The target was UPF0250 protein RP29_08715 from Acidovorax: MTSSVPPSSNGLDDTTPDPRKDSLIEYPCLFPVKVMGLKTDDFFLQMAALAQRHDPFLDPASIAQRDSSSGKYISLTITITATSREHLDNFYRALTSHPLVKYAL

The starting design was an 82-residue minibinder: DKGYWKRFQMLVQKLHGLNTIKAIMKAHKKLKKNLQKLIKEFEDDDIPDVELEPGLTRTMMLDPFYQALDSIEEEIAEFEAQ

Computed backbone of the complex, before any changes:
């Protein structure tokens, strides 16, 4: 089952209120989570493993990476298929309790 | 003690658990403003580039704050595109 929040083909937003944005998040959905830590090989591998424990179908190659301007930190965008409020909360809790994670957005 | 790192983490944690795209968007915009204030406060402290806490220099702390600001702006654009 695909997410109810697909990317827009036009990329344009309307300034008029969007009722879909006022409603509860519908599950399942693709939810992008950004997590940052010191740039090491270990950080990516541990984050990918953690993400796969919460979403076994996640492809590690889909994880976007972005170095900080100094090159010392790396931000990962992990888009998981969230199946419920509890599922997403559990993922965030796992990220924020992980010793290598500086923050998760 | 200003506790910049702890204050930053607490600000970010307020994004978790939101139930609508509108709430997520509103929280991101608020976080952006609060983080800009935190960064300015940090920069105004004129802290030398020495270890502020074990394993954390001024440069190492400031860099992730700027990267977080960029990430927040990116997420705002992504949610607006939906």
């Amino acid at each position: 089952m695909t997410s109810s929040v697909p990317p827009s083909s036009n990329g344009l937003d309307d300034t008029t209120p969007d009722p879909r944005k006022d409603s509860l998040i519908e599950y399942p959905c693709l939810f992008p989570v950004k997590v940052m830590g010191l740039k090491t090989d270990d950080f990516f591998l541990q984050m990918a493993a953690l993400a796969q424990r919460h979403d076994p179908f996640l492809d590690p190659a889909s994880i976007a990476q972005r170095d900080s301007s100094s090159g010392k930190y790396i931000s990962l965008t992990i888009t998981i298929t969230a199946t419920s409020r509890e599922h997403l909360d559990n993922f965030y809790r796992a990220l924020t309790s992980h010793p290598l994670v500086k923050y998760a957005l | 003690d200003k506790g910049y790192w702890k204050r930053f983490q607490m600000l970010v944690q307020k994004l978790h658990g939101l139930n609508t795209i509108k709430a997520i968007m509103k929280a991101h915009k608020k976080l952006k403003k609060n983080l800009q204030k935190l960064i300015k406060e940090f920069e105004d402290d004129d802290i030398p580039d020495v270890e502020l806490e074990p394993g954390l220099t001024r440069t190492m702390m400031l860099d992730p704050f700027y990267q977080a600001l960029d990430s927040i702006e990116e997420e705002i654009a992504e949610f607006e595109a939906q």

The site spanned the target's strands and the loops and helices beside them. The binder's first helix lay against target K102, Y103 and L105. The loop after it reached target Y92, A104 and R85, then followed the target's K21 to I25 stretch into the binder's second helix. The third helix crossed target K34, M36, R66 and Y73 and met the target's S68 to S70 loop. All structures and binding effects described here were computed, and experiments would be needed to confirm them.

## Step 1: Q9→S

Binder Q9, in the first helix, hydrogen-bonded to the backbone of target K102. Swapping it for serine was predicted to be strongly deleterious. The variant could not be placed reliably on the target, so its contacts were unknown. Serine may have been too short to reach across the gap that glutamine spanned.

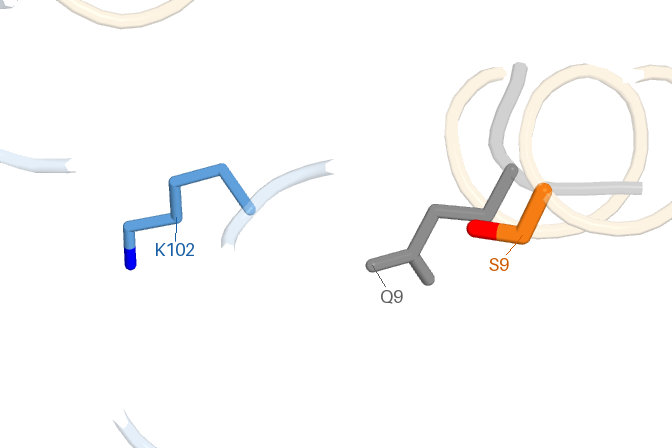
Q9→S overlaid on the earlier pose near target K102, with the old side chain gray, the new one orange and target residues blue. These views use one predicted model apiece and draw its polar contacts as dashes; the text counts only contacts that most of the models share.

## Step 2: H16→I

In the binder's loop, H16 rested against target Y92 and hydrogen-bonded to the backbone of target A104. With isoleucine there, predicted binding was greatly reduced, and no dependable pose emerged. Isoleucine offered bulk but neither a flat ring nor a hydrogen-bonding side chain, and either loss could have mattered.

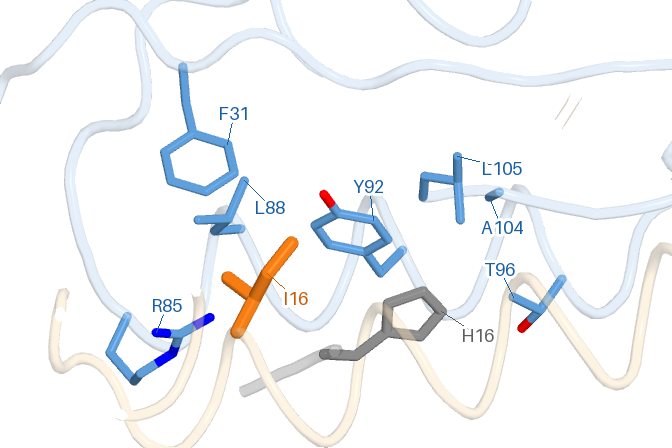
H16→I on the earlier pose, among target residues including Y92, A104 and L105.

## Step 3: H16→D

The same histidine, the partner of target Y92 and A104, was next swapped for aspartate. Predicted binding was reduced. D16 made neither contact and sat close to the like charge of target D89, while binder Q9 lost its bond to target K102. Repulsion probably contributed, but the two swaps together suggested that histidine's particular shape and hydrogen bonding were hard to replace.

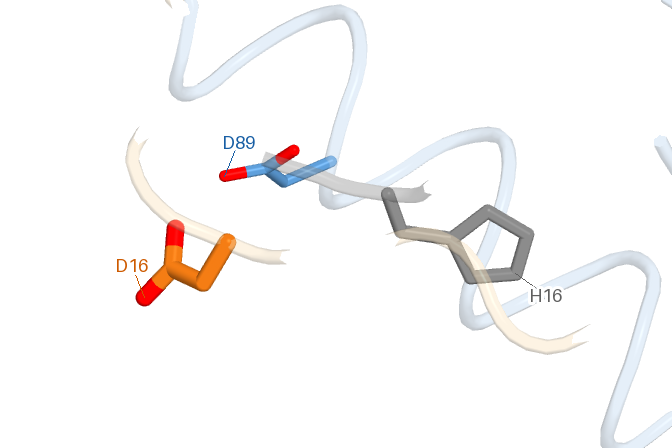
H16→D near target D89, with the old binder laid onto the new pose.

## Step 4: T20→L

Binder T20, a loop residue lying against target D22, S23 and L24, became leucine. The swap was predicted to be highly deleterious and left the binding mode uncertain. A larger, wholly nonpolar side chain may have suited this largely polar stretch poorly, though no contacts were available to check that.

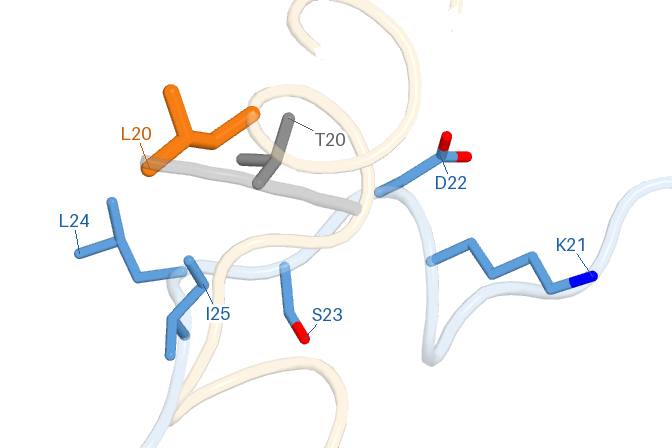
T20→L on the earlier pose, beside target K21 through I25.

## Step 5: G17→W

Tryptophan replaced binder G17, a loop residue that only grazed target R85 and D89. Predicted binding was sharply reduced, with no credible placement of the binder. The large ring may not have fitted, or the loop may have needed backbone angles that glycine adopts most easily.

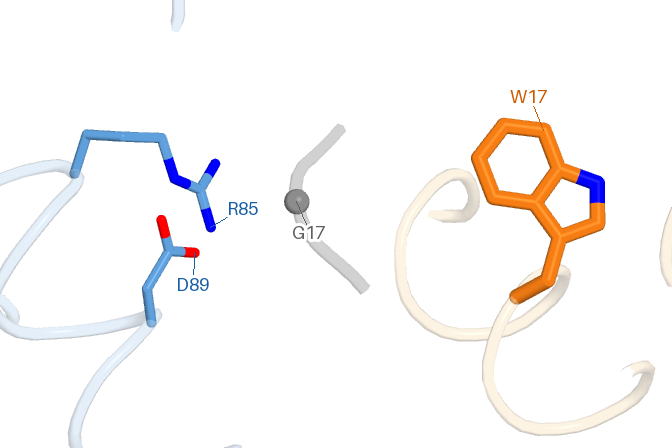
G17→W on the earlier pose, with target R85 and D89.

## Step 6: V12→T

Binder V12, in the first helix, leaned on target L105. Threonine was predicted to be neutral here and was not carried forward. T12 kept the contact, although binder D63 no longer touched target Y73. Threonine's close resemblance to valine in size and branching probably explained the tolerance.

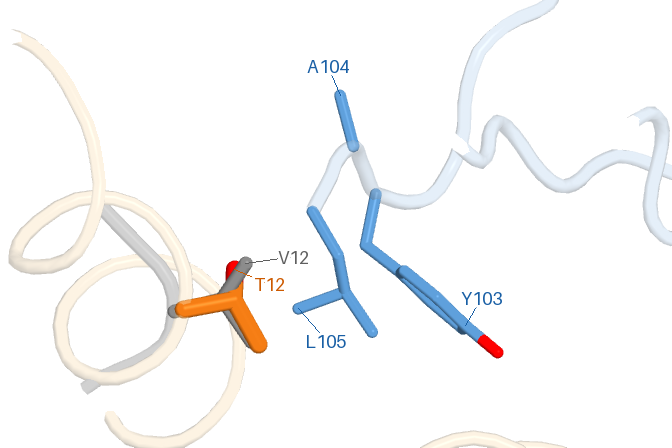
V12→T beside target Y103, A104 and L105.

## Step 7: V12→Y

The same valine against target L105 was then swapped for tyrosine. Predicted binding was greatly reduced, and the complex could not be modelled with confidence. Since threonine had brought in a hydroxyl without penalty, the likelier problem was the size of the ring.

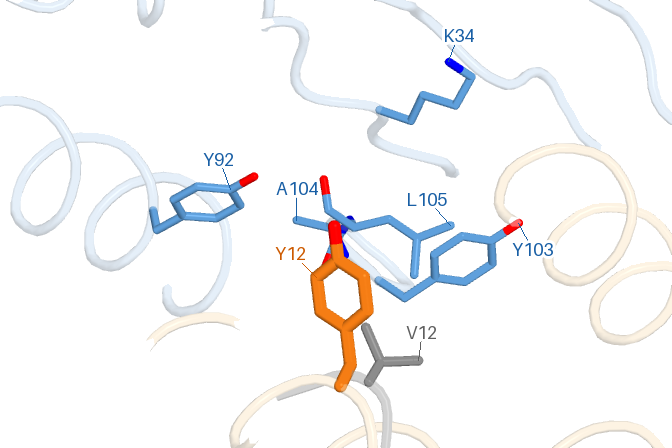
V12→Y on the earlier pose, with target K34, Y92, Y103, A104 and L105.

## Step 8: F8→Y, L18→E, K22→R and L31→M

Four binder residues changed together. F8 in the first helix had touched target Y103, and the backbone of loop residue L18 had bonded to target R85. In the second helix, K22 had a backbone bond to target K21 and touched target D22, while L31 just reached target L105.

The combination was predicted to be strongly deleterious. With no reliable pose and none of the swaps tried alone, the cause remained unresolved.

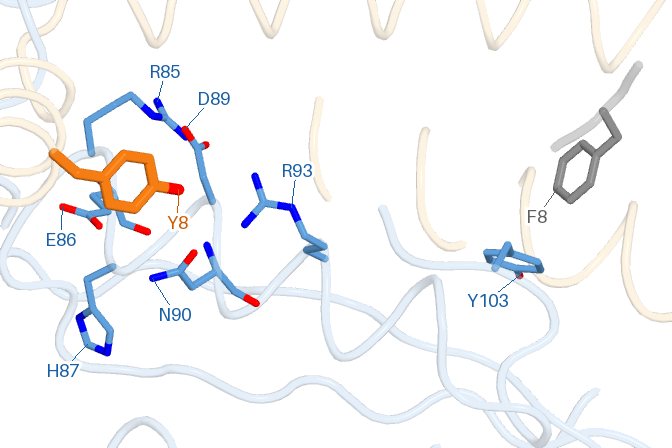
F8→Y on the earlier pose, with target residues including R85, D89 and Y103.

## Step 9: G17→Q

Binder G17, at the fringe of target R85 and D89, was swapped for glutamine. Predicted binding was much reduced, and the pose was uncertain. A flexible polar side chain had now fared as poorly as a bulky aromatic one, suggesting that the loop depended on glycine's smallness or backbone freedom. The starting design remained the running best.

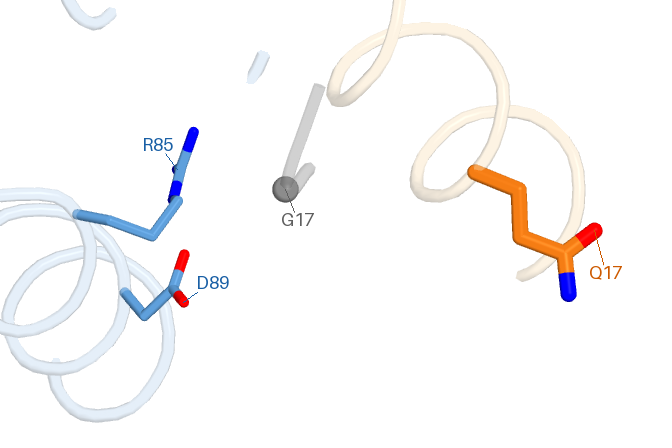
G17→Q on the earlier pose, next to target R85 and D89.

## Step 10: M60→D

In the binder's third helix, M60 lay against target Y73 and bonded to it through the backbone. Aspartate was predicted to be strongly beneficial, and this variant became the running best.

D60 formed a salt bridge with target K72 and a hydrogen bond with target S70. A short acidic side chain plausibly matched this lysine- and serine-bearing loop better than methionine had. Distant contacts changed too: binder W5 and Q9 gained packing against target Y103, while binder Q9 lost its bond to target K102 and binder L15 left target L105.

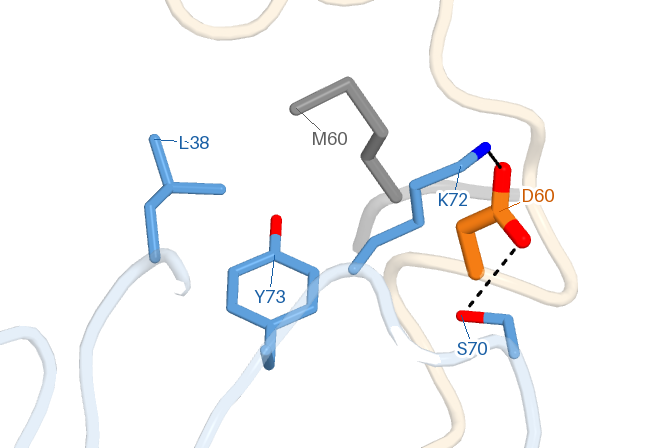
M60→D with target L38, S70, K72 and Y73.

## Step 11: P64→I

One helical turn along, binder P64 touched target M36 and Y73, with a backbone bond to target Y103. Predicted binding was improved by isoleucine, which joined D60 in the running best.

I64 packed against all three target residues, though the backbone bond was gone. Its larger hydrophobic side chain probably filled this patch more fully, and removing proline may have steadied the helix. The pose also shifted, restoring the contacts of binder Q9 with target K102 and binder L15 with target L105, so the benefit may not have been purely local.

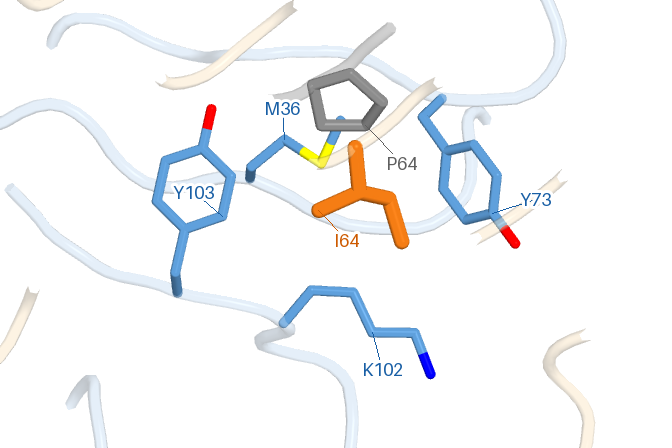
P64→I with target M36, Y73, K102 and Y103.

## Step 12: M25→V, L31→F, S71→D and E75→L

In the binder's second helix, M25 had no consistent target contact and L31 only brushed target L105. In the third, S71 touched target K34 and E75 formed a salt bridge with it. Together the four swaps were predicted to be beneficial, and all entered the running best.

V25 still had no steady partner, but binder F31 now packed against target L105. D71 touched target K34 and Y103 and hydrogen-bonded to target S75 and Y103. L75 traded the salt bridge for packing against target P32, K34 and L105. Better nonpolar coverage and the new hydrogen bonds could both have helped, but no single swap could be credited.

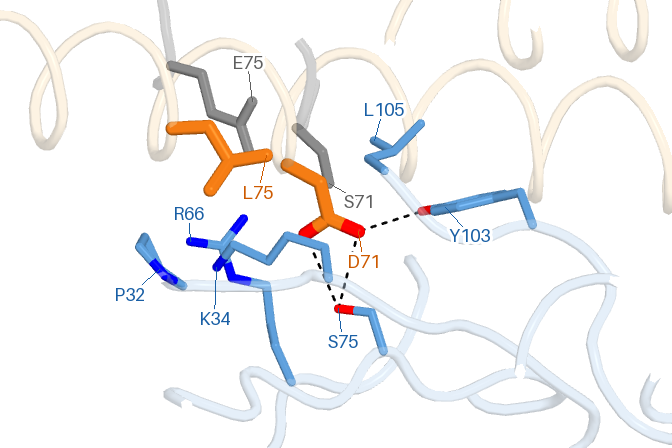
S71→D and E75→L with target P32, K34, R66, S75, Y103 and L105.

## Step 13: E74→H

Binder E74, in the third helix, formed salt bridges with target K34 and R66. With histidine, predicted binding was essentially unchanged, and E74 stayed. H74 made only glancing contact with either residue, so the bridges apparently added little, perhaps because water competed for these charged groups.

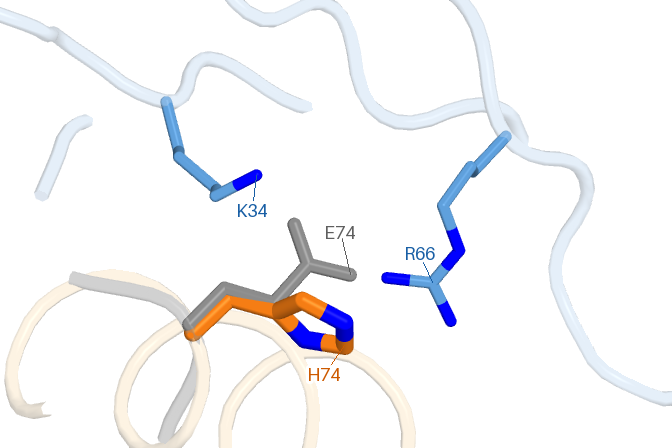
E74→H beside target K34 and R66.

## Step 14: E78→I

Near the end of the third helix, binder E78 rested on target P32. A swap to isoleucine was predicted to be neutral and was not kept. I78 touched the same proline, while binder Q67 lost its backbone bond to target Y103. Glutamate's methylene groups may already have supplied the packing available at this edge.

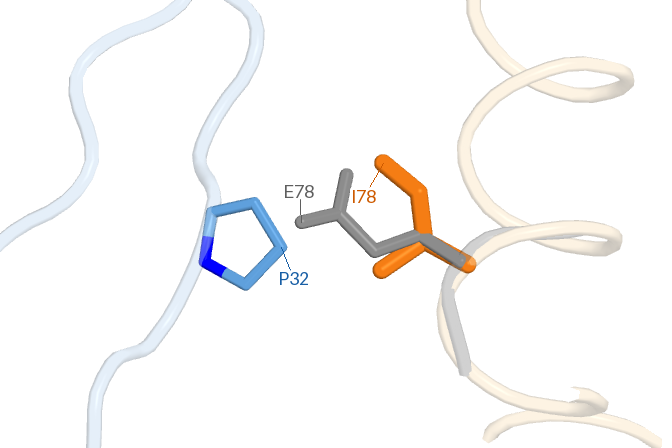
E78→I against target P32.

## Step 15: G3→A, N19→M, T20→Y and D71→E

Binder G3 had no lasting target contact. N19 paired its backbone with that of target I25 and bonded to target R85, T20 touched target S23 and L24, and D71 touched target K34 while bonding to target S75 and Y103.

With all four swapped, predicted binding was greatly reduced, and no trustworthy pose remained. Disturbing the loop or lengthening the acid at position 71 could have been responsible, but the effects could not be separated.

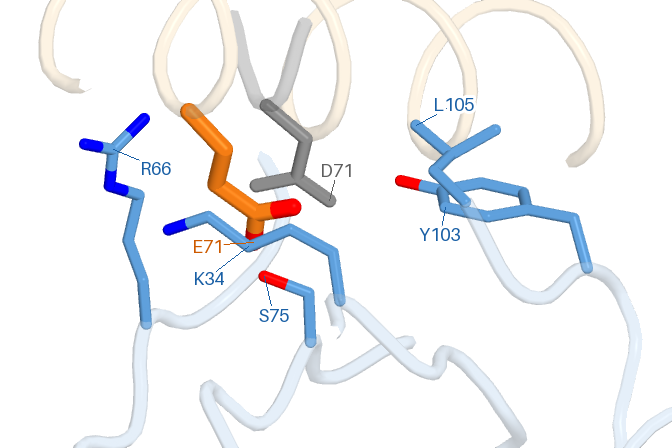
D71→E on the earlier pose, with target K34, R66, S75, Y103 and L105.

## Step 16: Q67→F

In the middle of the third helix, binder Q67 touched target M36, S68 and S75, with a backbone bond to target Y103. Phenylalanine left predicted binding about unchanged and was not adopted. The ring additionally reached target R66, D67, Y73 and I74, but the bond to Y103 disappeared and binder D63 lost its bonds to the backbone of target S69 and S70. Gains and losses may have cancelled.

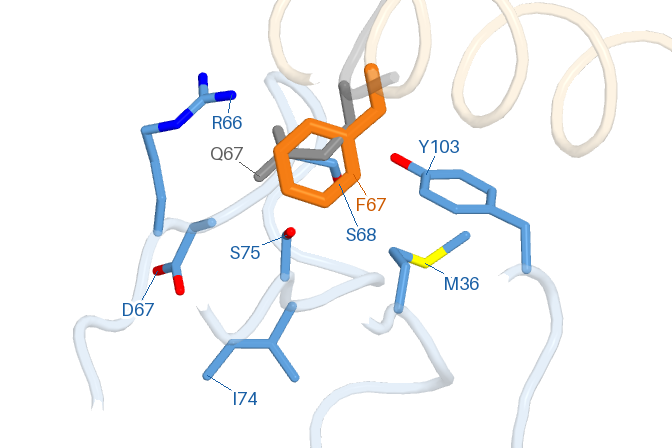
Q67→F among target residues including M36, R66, S68 and S75.

## Step 17: T20→E

Binder T20, lying against target S23 and L24, was swapped for glutamate. This was predicted to be neutral, so threonine remained. E20 kept both contacts, and elsewhere binder D71 gained a salt bridge with target K34. Set beside the leucine result, this suggested that polarity mattered more than size, although leucine had been tried in an earlier design.

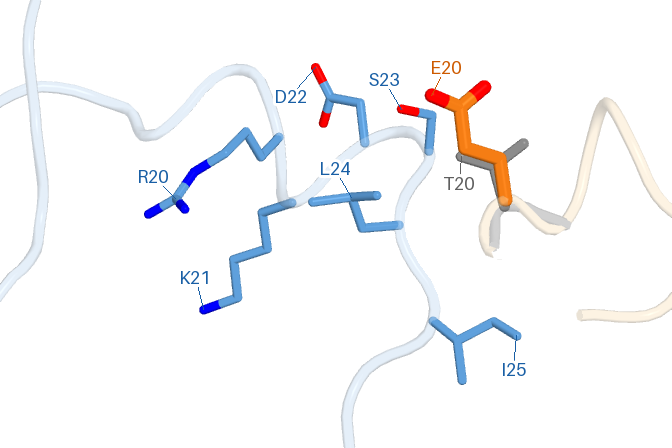
T20→E alongside target R20 through I25.

## Step 18: Q67→I

Isoleucine replaced binder Q67, the neighbor of target M36, S68 and S75. Predicted binding was effectively unchanged, and the running best stood. I67 kept that packing and reached target R66, but lacked the backbone bond to target Y103, and binder W5 lost contact with target K102. As with phenylalanine, the position appeared to accept a hydrophobic side chain without rewarding it.

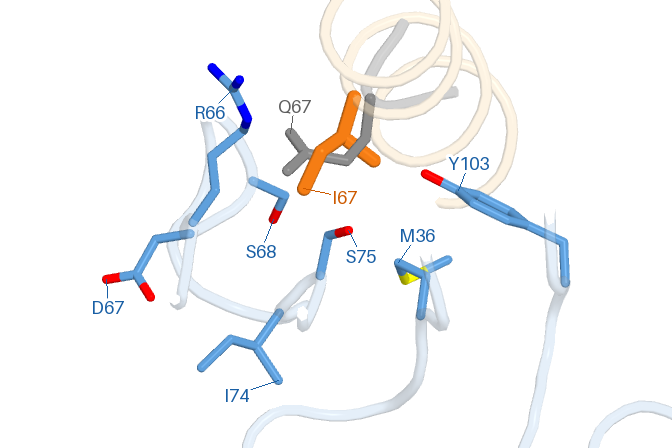
Q67→I among target residues including M36, R66, S68 and S75.

## The overall best and the target's preferences

The best design was the one from step 12: DKGYWKRFQMLVQKLHGLNTIKAIVKAHKKFKKNLQKLIKEFEDDDIPDVELEPGLTRTDMLDIFYQALDDIEELIAEFEAQ

It carried M25→V, L31→F, M60→D, P64→I, S71→D and E75→L. Its predicted binding was greatly improved over the start, and its interface was modelled with confidence.

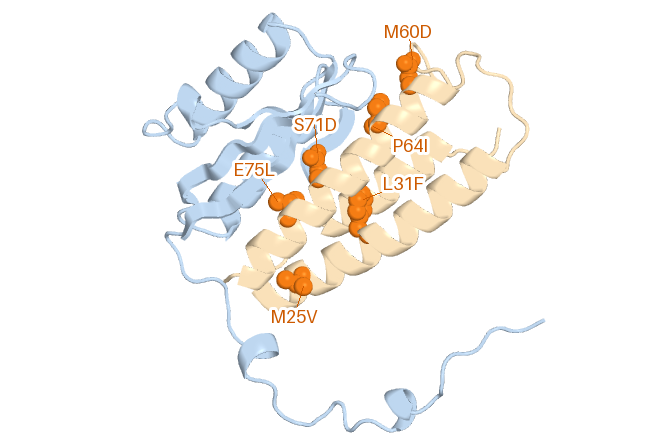
The final complex, with the target pale blue, the binder pale orange and side chains that differ from the start as orange spheres.

Along the binder's third helix, the predictions favored aspartate at 60 beside target K72 and isoleucine at 64 against target M36, Y73 and Y103. They also favored, as a set that included V25, aspartate at 71 bonding to target S75 and Y103 and hydrophobic side chains at binder 31 and 75 around target L105. Binder D63, which bonded to the target's serine loop, was never varied. Binder positions 67, 74 and 78 tolerated the swaps tried, and extra hydrophobicity at 67 or 78 brought no predicted gain.

In the binder's first helix and loop, the predictions favored keeping glutamine at 9, a small branched residue at 12, histidine at 16 against target Y92 and A104, glycine at 17 and a polar residue at 20. They disfavored serine at 9, a large ring at 12, isoleucine or an acid at 16, bulkier residues at 17 and leucine at 20.